Target, the N-terminal domain-containing archaeal transcription regulator TrmB: MIINFACTNVELEEIVRCGFGLKKTEYAVLMFLLEKNKNMRIVEISTAMKKERTTIQKVIKSLVGKELVKRGQVNLKTGGYVFVYAPIDKSILKKKTLGIIEEWVKSAEKAINSW

Starting antibody Fv: VH: QVQLQESGAELVRPGASVKLSCKASGYVDGKGTDNWVKQRPGQGLEWIGNILPSDGRTNYNQKFKDKATLTVDKSSNTAYIQLSSPTSEDSAVYYCTRLENARFYWGQGTTLTVSA VL: DIQLTQSPALMSASPGEKVTMTCSASSSVDEVYWYQQKPRSSPKPWIYLTDNLASGVPARFSGSGSGTSYSLTISSMEAEDAATYYCQQNGQSSVTFGGGTKLELK

The predicted pose of the binder on its target:
Amino acid sequence: MIINFACTNVELEEIVRCGFGLKKTEYAVLMFLLEKNKNMRIVEISTAMKKERTTIQKVIKSLVGKELVKRGQVNLKTGGYVFVYAPIDKSILKKKTLGIIEEWVKSAEKAINSW
Amino acid sequence: QVQLQESGAELVRPGASVKLSCKASGYVDGKGTDNWVKQRPGQGLEWIGNILPSDGRTNYNQKFKDKATLTVDKSSNTAYIQLSSPTSEDSAVYYCTRLENARFYWGQGTTLTVSA
Amino acid sequence: DIQLTQSPALMSASPGEKVTMTCSASSSVDEVYWYQQKPRSSPKPWIYLTDNLASGVPARFSGSGSGTSYSLTISSMEAEDAATYYCQQNGQSSVTFGGGTKLELK
Repeated sequence: MIINFACTNVELEEIVRCGFGLKKTEYAVLMFLLEKNKNMRIVEISTAMKKERTTIQKVIKSLVGKELVKRGQVNLKTGGYVFVYAPIDKSILKKKTLGIIEEWVKSAEKAINSW
Repeated sequence: QVQLQESGAELVRPGASVKLSCKASGYVDGKGTDNWVKQRPGQGLEWIGNILPSDGRTNYNQKFKDKATLTVDKSSNTAYIQLSSPTSEDSAVYYCTRLENARFYWGQGTTLTVSA
Repeated sequence: DIQLTQSPALMSASPGEKVTMTCSASSSVDEVYWYQQKPRSSPKPWIYLTDNLASGVPARFSGSGSGTSYSLTISSMEAEDAATYYCQQNGQSSVTFGGGTKLELK
């Protein structure tokens, strides 16, 4: 994550994308899921965001792998199950984001102090 | 986060039914999938089947349909595999692995030896 | 019933070489998992959801692919990377493992 000391205006998108290594589309899907705050199937996300299903699948797999989105299951009456997706709790996301900033500050202090 | 503890190594005589266990701990929501995998010495990984703890449904590899019976005890978060009429062909390491939140968590493996 | 074919079955690489092995599915799958196994050891989760490294896996490893074609790549071979690698698919009613790729140090 990079913080520009010459600029006092730090946008939330820049912090979150840099902190978690998110592409612009990944950030957009995460914010959409946080707003909806419910379990959703890939097809529902694709339809609501007007993006191709394969694009949403790829983004969702990345977000699940980064532990920002959880994958659950819903059993079908006909047998088997389908996957559903929801964001992690917003308070947990805030704590994770602040934790990344704190670790960066500690690393910066060590580097400066050993100058 | 999910930890799986398998039962200890077993030595059985041919024909003596055996039941192996896999206890899950840590966060477990009962909606994952418990899988069983066989590996003979020097061989690859063979999927035996799985069980959905939420409603007890099973899916079996056809090769193991008449050999293995999968059950689960939701109250203790423990999955079981019972092997009927074991032969030397059943001597292997048996792994349990649980799919939860898009990750597979693995037990340490249970060695089953079927004496001639 | 989806079958996974891993290629090559056996390969060798010198330290520093780029290594790529493949996992082909008989029909389209959503994701693949990879495992590393060394002799007399249990399989270790290595890559999950096609391209996410499991905890402790060195950054020189990567996964990629979609549909029926997936790969595991090592950007620069290290001696400790010598092992057998398995791919796995997870369907809604079945799980399939590939036959493995044995990677040896040359």

The site combined a helical stretch of the target (Arg53, Gln57, Lys61, Val64, Gly65) with strands spanning Val69 to Leu76 and Gly80 to Phe83. Loop residues Asn39, Glu67 and Lys77 completed it. At the start, CDR-H2 lay against Asn75, Leu76 and Tyr81, CDR-H3 met Glu67, Lys70 and Arg71, and the light chain covered the helix and also reached Arg71.

Antibody residues carry the prefix H: or L: and are numbered sequentially along each chain, while target residues have no prefix. All structures and binding effects described here were computed, and none was observed experimentally.

## Step 1: H:Arg57His

In CDR-H2, H:Arg57 hydrogen-bonded to the backbone of Leu76. With H:Arg57His, predicted binding was about the same, and the starting design remained the running best.

The histidine rested against Asn75 and Gly79 and bonded to the Gly80 backbone, as did H:Asn59. One backbone partner had apparently been traded for another of similar value.

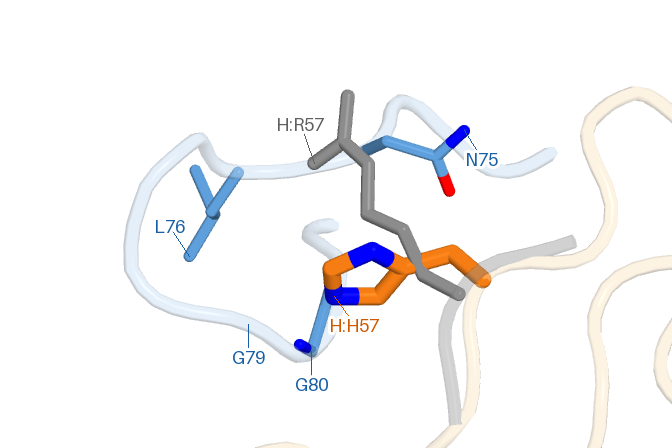
H:Arg57His near Asn75, Leu76, Gly79 and Gly80, with the old binder laid onto the new pose and, as in all close-ups, the old side chain gray, the new one orange and target residues blue. Only one of the repeated predictions is pictured each time, with dashes for its possible hydrogen bonds; a bond that most other predictions lack is treated as absent in the text.

## Step 2: H:Leu52Phe + L:Asp30Gly + L:Tyr48Phe

H:Leu52 in CDR-H2 leaned on Tyr81, and the backbone of L:Asp30 in CDR-L1 hydrogen-bonded to Lys61. The framework residue L:Tyr48 lay against Gly65 and bonded to its backbone. The triple change was predicted to bind far worse and was dropped.

No reliable pose emerged. A lost tyrosine hydroxyl, a more flexible and less acidic CDR-L1, or crowding at H:52 could each have contributed.

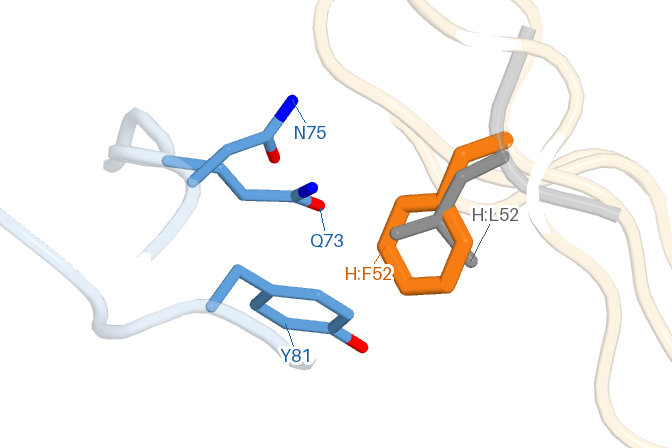
H:Leu52Phe beside Gln73, Asn75 and Tyr81, with the variant laid onto the earlier pose.

## Step 3: H:Ala102Gly + H:Arg103Lys + L:Leu49Tyr

In CDR-H3, H:Ala102 sat against Arg71 and H:Arg103 formed a salt bridge with Glu67. L:Leu49 in CDR-L2 touched Val64. This variant underperformed heavily in silico and was discarded.

Its placement on the target was uncertain. Glycine removed a methyl group, lysine kept the charge with different geometry, and tyrosine added bulk facing the helix, but their effects could not be separated.

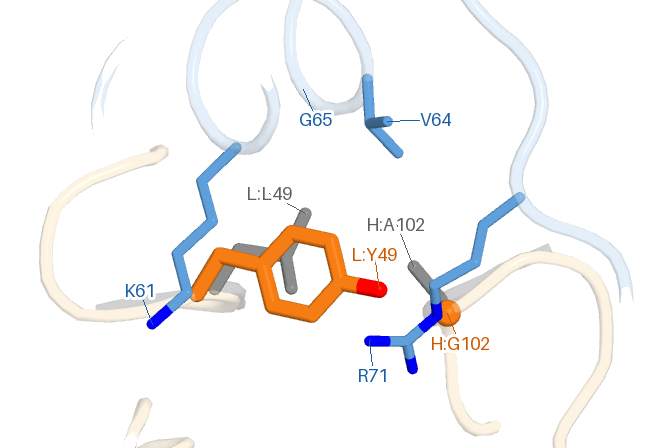
L:Leu49Tyr and H:Ala102Gly with Lys61, Val64, Gly65 and Arg71, the variant laid onto the earlier pose.

## Step 4: H:Asp34Met

H:Asp34 in CDR-H1 had no consistent contact with the target. H:Asp34Met was predicted to bind better and became the running best.

Methionine made no steady contact either, but the H:Arg57 backbone gained a hydrogen bond to Asn75, and H:Asn59 settled against Gly80 and bonded to its backbone. This position usually points into the heavy domain's core, so replacing a charge with a hydrophobic side chain may have steadied the nearby loops.

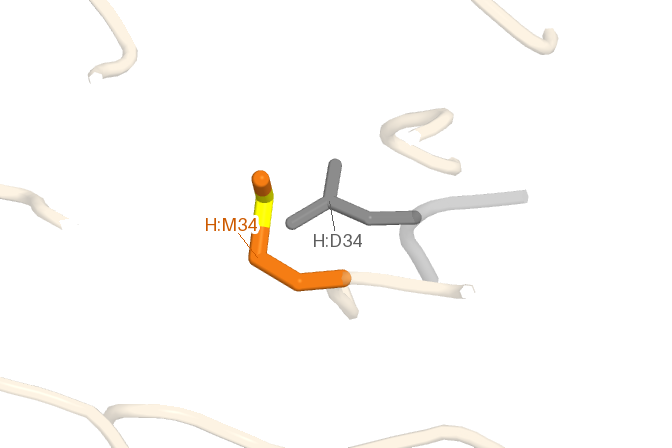
H:Asp34Met, with no target residue close enough to be drawn.

## Step 5: H:Arg103Phe

This change replaced the CDR-H3 arginine that paired with Glu67. The variant underperformed the running best in silico, so arginine stayed.

Phenylalanine found no lasting partner. L:Ser93 gained contact with Tyr81, while H:Arg57 lost its backbone bond to Asn75 and its contact with Lys77. The likeliest cost was the salt bridge, which an uncharged ring cannot replace.

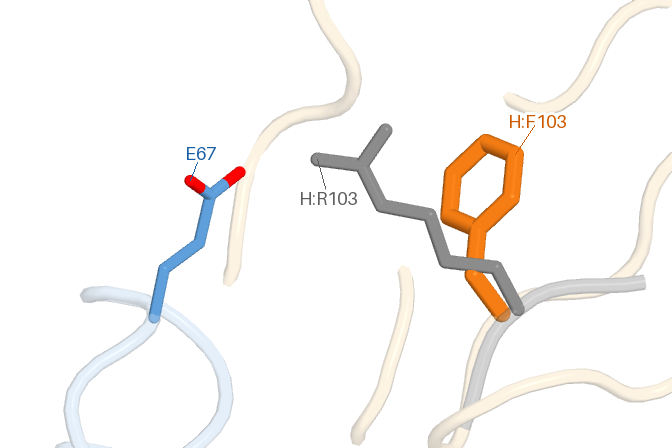
H:Arg103Phe and the target's Glu67.

## Step 6: H:Asn50Asp + L:Asn52Gln + L:Ser93Ala

All three original residues only grazed the target: H:Asn50 (CDR-H2) at Gln73, Asn75 and Tyr81, L:Asn52 (CDR-L2) at Gly65, and L:Ser93 (CDR-L3) at Gly80 and Tyr81. Together the changes were predicted to bind far worse, and none was kept.

The complex could not be modelled with confidence. Such faint contacts did not explain so large a loss, though a new charge at H:50 or the missing hydroxyl at L:93 might have mattered.

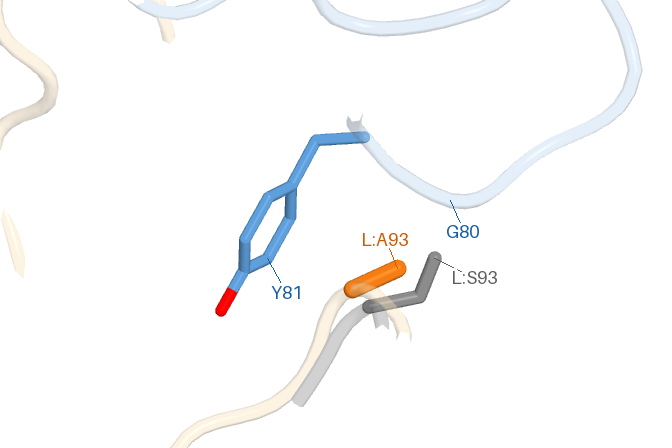
L:Ser93Ala near Gly80 and Tyr81, with the variant laid onto the earlier pose.

## Step 7: L:Asn90Leu + L:Ser93Tyr + L:Ser94Pro

Within CDR-L3, L:Asn90 rested on Phe83, L:Ser93 brushed Gly80 and Tyr81, and the L:Ser94 backbone hydrogen-bonded to Tyr81. The rewritten loop performed about equally in silico, leaving the running best unchanged.

Proline made no steady contact, but the L:Leu90 backbone now bonded to Tyr81, and L:Tyr93 lay against Tyr81 and bonded to Gln73. Elsewhere, L:Tyr33 gained a bond to Arg71, H:Arg57 shifted from Asn75 and Lys77 to Leu76, and H:Asn59 lost its bond to Gly80. Gains and losses seemed to cancel.

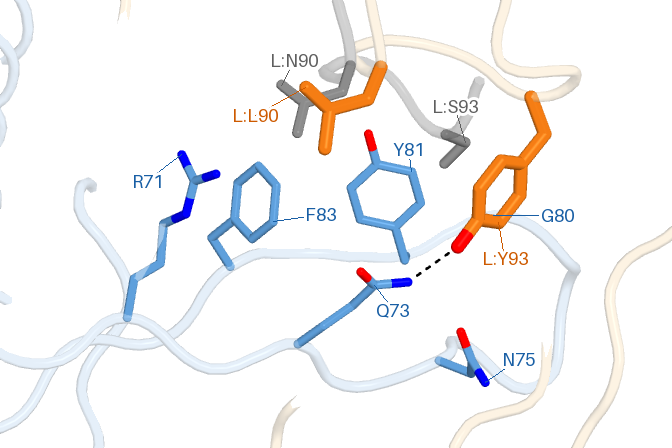
L:Asn90Leu and L:Ser93Tyr with Arg71, Gln73, Asn75, Gly80, Tyr81 and Phe83.

## Step 8: H:Ala102Trp

The methyl group of H:Ala102 in CDR-H3 lay against Arg71. Predicted binding was far worse with tryptophan, and the change was rejected.

No dependable pose was found. A space that suited alanine probably could not hold an indole ring without pushing CDR-H3 away from the target.

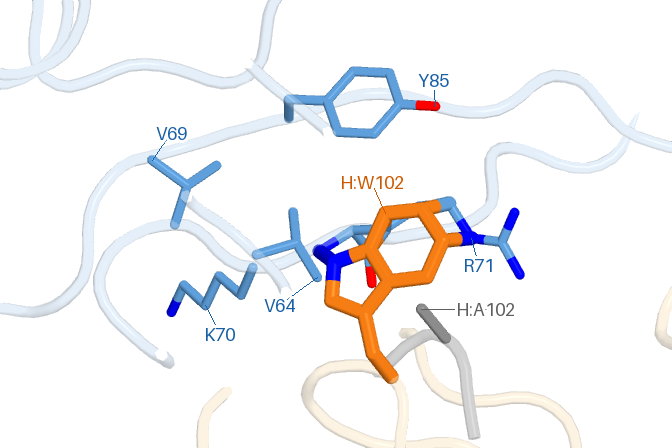
H:Ala102Trp among Val64, Val69, Lys70, Arg71 and Tyr85.

## Step 9: H:Thr33Ser

H:Thr33 in CDR-H1 was in contact with Gln73. H:Thr33Ser outperformed the running best in silico and was carried forward.

Serine hydrogen-bonded to Gln73, and H:Leu52 also came to rest on that residue. H:Asp55 bonded to Asn75, while H:Arg57 exchanged its bonds to Asn75 and its Lys77 contact for a bond to the Leu76 backbone. Removing the methyl group plausibly let the hydroxyl turn toward the glutamine.

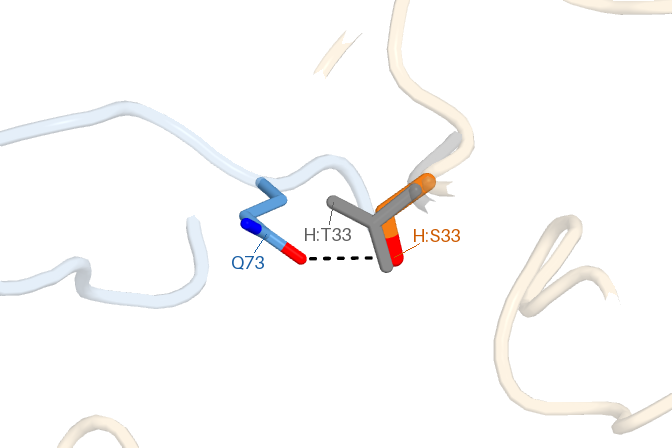
H:Thr33Ser next to Gln73.

## Step 10: L:Ser93Met

By now L:Ser93 in CDR-L3 lay against Gly80 and Tyr81 and hydrogen-bonded to the Tyr81 backbone. The methionine variant was predicted to bind far worse and was set aside.

Methionine touched only Gly80, and L:Asn90 lost its contact with Phe83. Size alone seemed an unlikely cause, since tyrosine had been tolerated alongside other changes in step 7. Serine and tyrosine both offered a hydroxyl and engaged Tyr81, whereas methionine did neither.

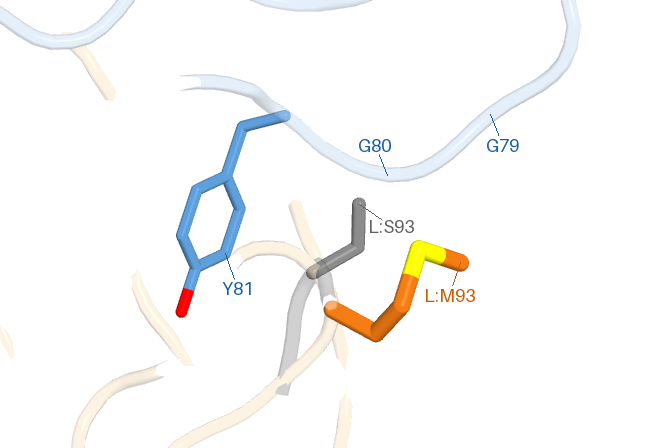
L:Ser93Met with Gly79, Gly80 and Tyr81.

## Step 11: H:Ala102Leu

H:Ala102, still against Arg71, was changed to leucine. This variant underperformed by a wide margin in silico, and alanine was retained.

As with tryptophan, the pose was unreliable. Even a medium-sized side chain appeared to exceed the room available.

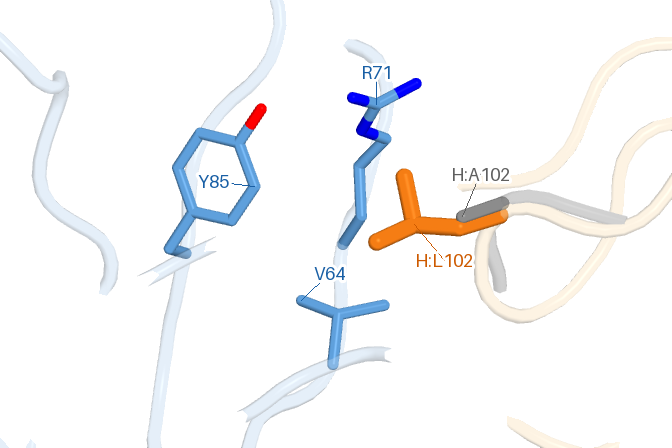
H:Ala102Leu near Val64, Arg71 and Tyr85, with the variant laid onto the earlier pose.

## Step 12: H:Lys31Phe

In CDR-H1, H:Lys31 lay on Gly72 and shared a backbone-to-backbone hydrogen bond with Gln73. H:Lys31Phe was predicted to bind better and became the running best.

Phenylalanine kept both interactions and added contact with Val74, which H:Leu52 now touched too. L:Glu31 took over a bond to Gln57 from L:Asp30, and the L:Asn90 backbone bonded to Tyr81. A ring probably suited the nonpolar Gly72 and Val74 surface, and removing a positive charge near this basic site may also have helped.

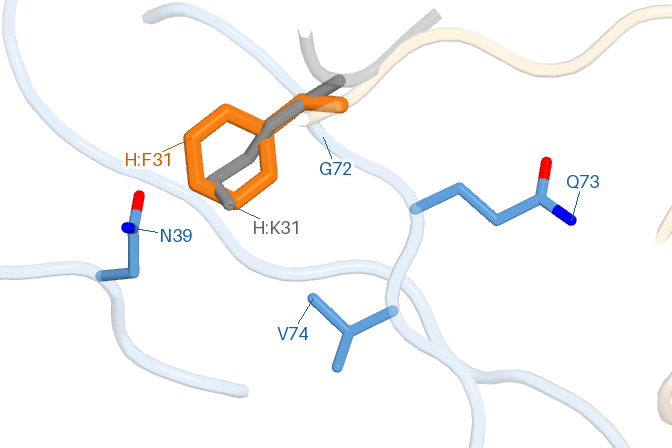
H:Lys31Phe with Asn39, Gly72, Gln73 and Val74.

## Step 13: H:Asn101Tyr

H:Asn101 in CDR-H3 rested on Lys70 and hydrogen-bonded to the Arg71 backbone. Tyrosine underperformed severely in silico and was not adopted.

The ring touched Val69, Lys70 and Ile88, but the bond to Arg71 disappeared. So did the contacts of H:Phe31 with Val74, H:Asn59 with Asn75, and H:Leu99 with Phe83. The larger residue seemed to gain local packing at the expense of the wider fit.

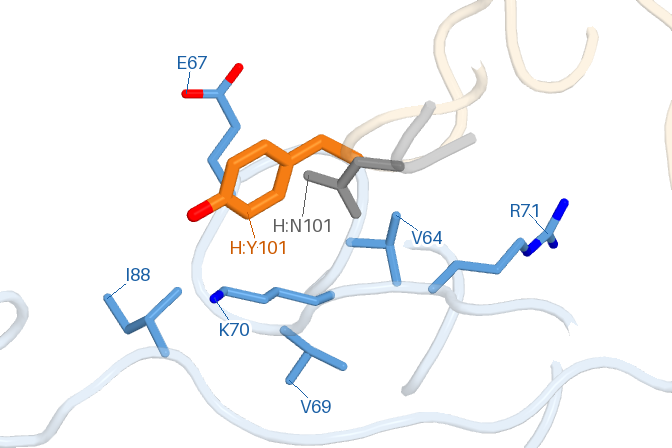
H:Asn101Tyr among Val64, Glu67, Val69, Lys70, Arg71 and Ile88.

## Step 14: H:Asp55Ala + H:Phe104Tyr + L:Asp51Glu

H:Asp55 in CDR-H2 hydrogen-bonded to Asn75, while H:Phe104 (CDR-H3) and L:Asp51 (CDR-L2) had no steady target contact. The combination outperformed the running best in silico, and all three changes were carried forward.

None of the new side chains touched the target consistently. Asn75 instead bonded to H:Asn50 and regained its backbone-mediated bonds with H:Arg57. H:Phe31 lost Val74, and H:Asn59 lost Asn75 and Tyr81. The rearrangement around Asn75 may have been favorable, but no single change could be credited.

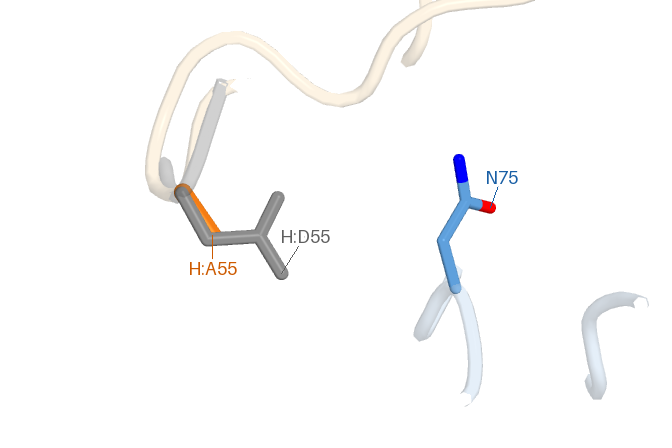
H:Asp55Ala and the target's Asn75.

## Step 15: H:Val28Ile + H:Asn101Tyr + L:Val29Ile

H:Val28 (CDR-H1) and L:Val29 (CDR-L1) made no regular target contact, and H:Asn101 still held Lys70 and the Arg71 backbone. This set was predicted to bind worse and was dropped.

Neither isoleucine engaged the target. H:Tyr101 lay on Lys70 and Ile88 and bonded to Arg71 backbone to backbone. H:Phe31 gained Val84, but its backbone bond with Gln73 passed to H:Ser33, which lost its own earlier bond there, and H:Leu52 left Gln73. This suggested a shifted seating on the strand.

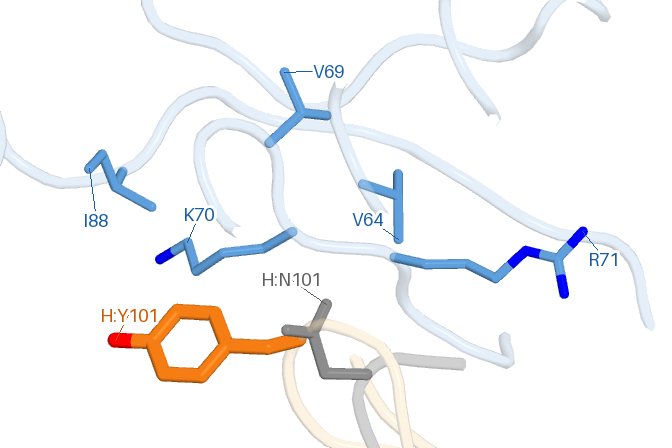
H:Asn101Tyr with Val64, Val69, Lys70, Arg71 and Ile88.

## Step 16: H:Asn101Tyr

The asparagine contacting Lys70 and Arg71 was replaced alone, this time in the step 14 design. The variant was predicted to bind far worse, and the running best stood.

Tyrosine touched only Lys70. H:Phe31 gained Asn39, but L:Asp30 lost its salt bridge with Arg53 and its contact with Gln57. Every tyrosine variant at H:101 had disturbed distant contacts, pointing to a poor fit. The isoleucines of step 15 apparently softened the loss, for reasons that remained unclear.

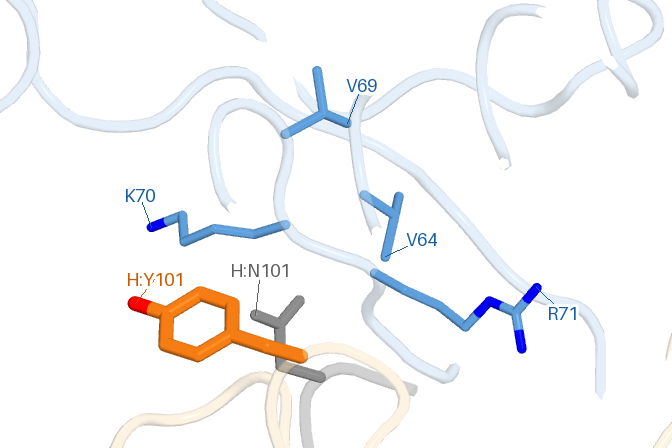
H:Asn101Tyr beside Val64, Val69, Lys70 and Arg71.

## The resulting design

The overall best was the step 14 design: VH: QVQLQESGAELVRPGASVKLSCKASGYVDGFGSMNWVKQRPGQGLEWIGNILPSAGRTNYNQKFKDKATLTVDKSSNTAYIQLSSPTSEDSAVYYCTRLENARYYWGQGTTLTVSA VL: DIQLTQSPALMSASPGEKVTMTCSASSSVDEVYWYQQKPRSSPKPWIYLTENLASGVPARFSGSGSGTSYSLTISSMEAEDAATYYCQQNGQSSVTFGGGTKLELK

It carried H:Lys31Phe + H:Thr33Ser + H:Asp34Met + H:Asp55Ala + H:Phe104Tyr + L:Asp51Glu. It was predicted to bind far better than the start, with a confidently modelled interface.

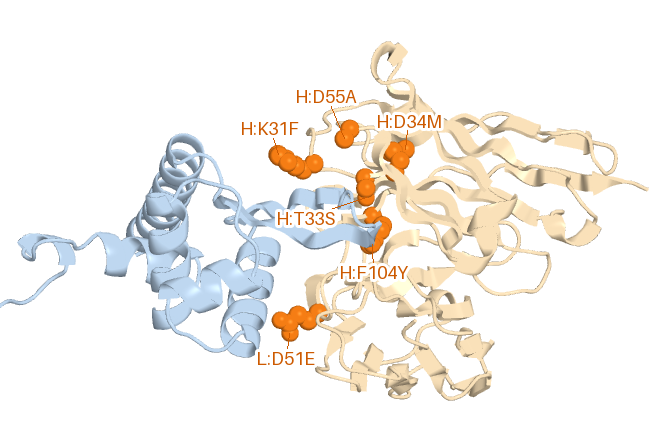
The final complex, with the target pale blue, the binder pale orange and side chains that differ from the start as orange spheres.

## What the predictions favored

The predictions favored close contact along the strand from Lys70 to Asn75. That meant an aromatic ring at H:31 over Gly72, a small hydroxyl at H:33 for Gln73, and leucine at H:52 across Gln73 to Asn75, with H:Asn50 and H:Arg57 bonding to Asn75. CDR-H3 did best with asparagine at H:101 and alanine at H:102. Behind the interface, methionine was preferred to aspartate at H:34.

Complementary charges surrounded this strand in the final model: H:Asp29 with Lys70, L:Asp30 with Arg53, L:Glu31 with Arg71, and H:Arg103 with Glu67, the only one of these tested by a single change. L:Leu49 covered Lys61 and Val64, H:Leu99 and L:Asn90 covered Phe83, and a hydroxyl-bearing residue at L:93 engaged Tyr81.

The predictions argued against bulk at H:101 or H:102, an uncharged ring at H:103, and methionine at L:93. They favored changes that preserved the fit along the strand over larger side chains that displaced it.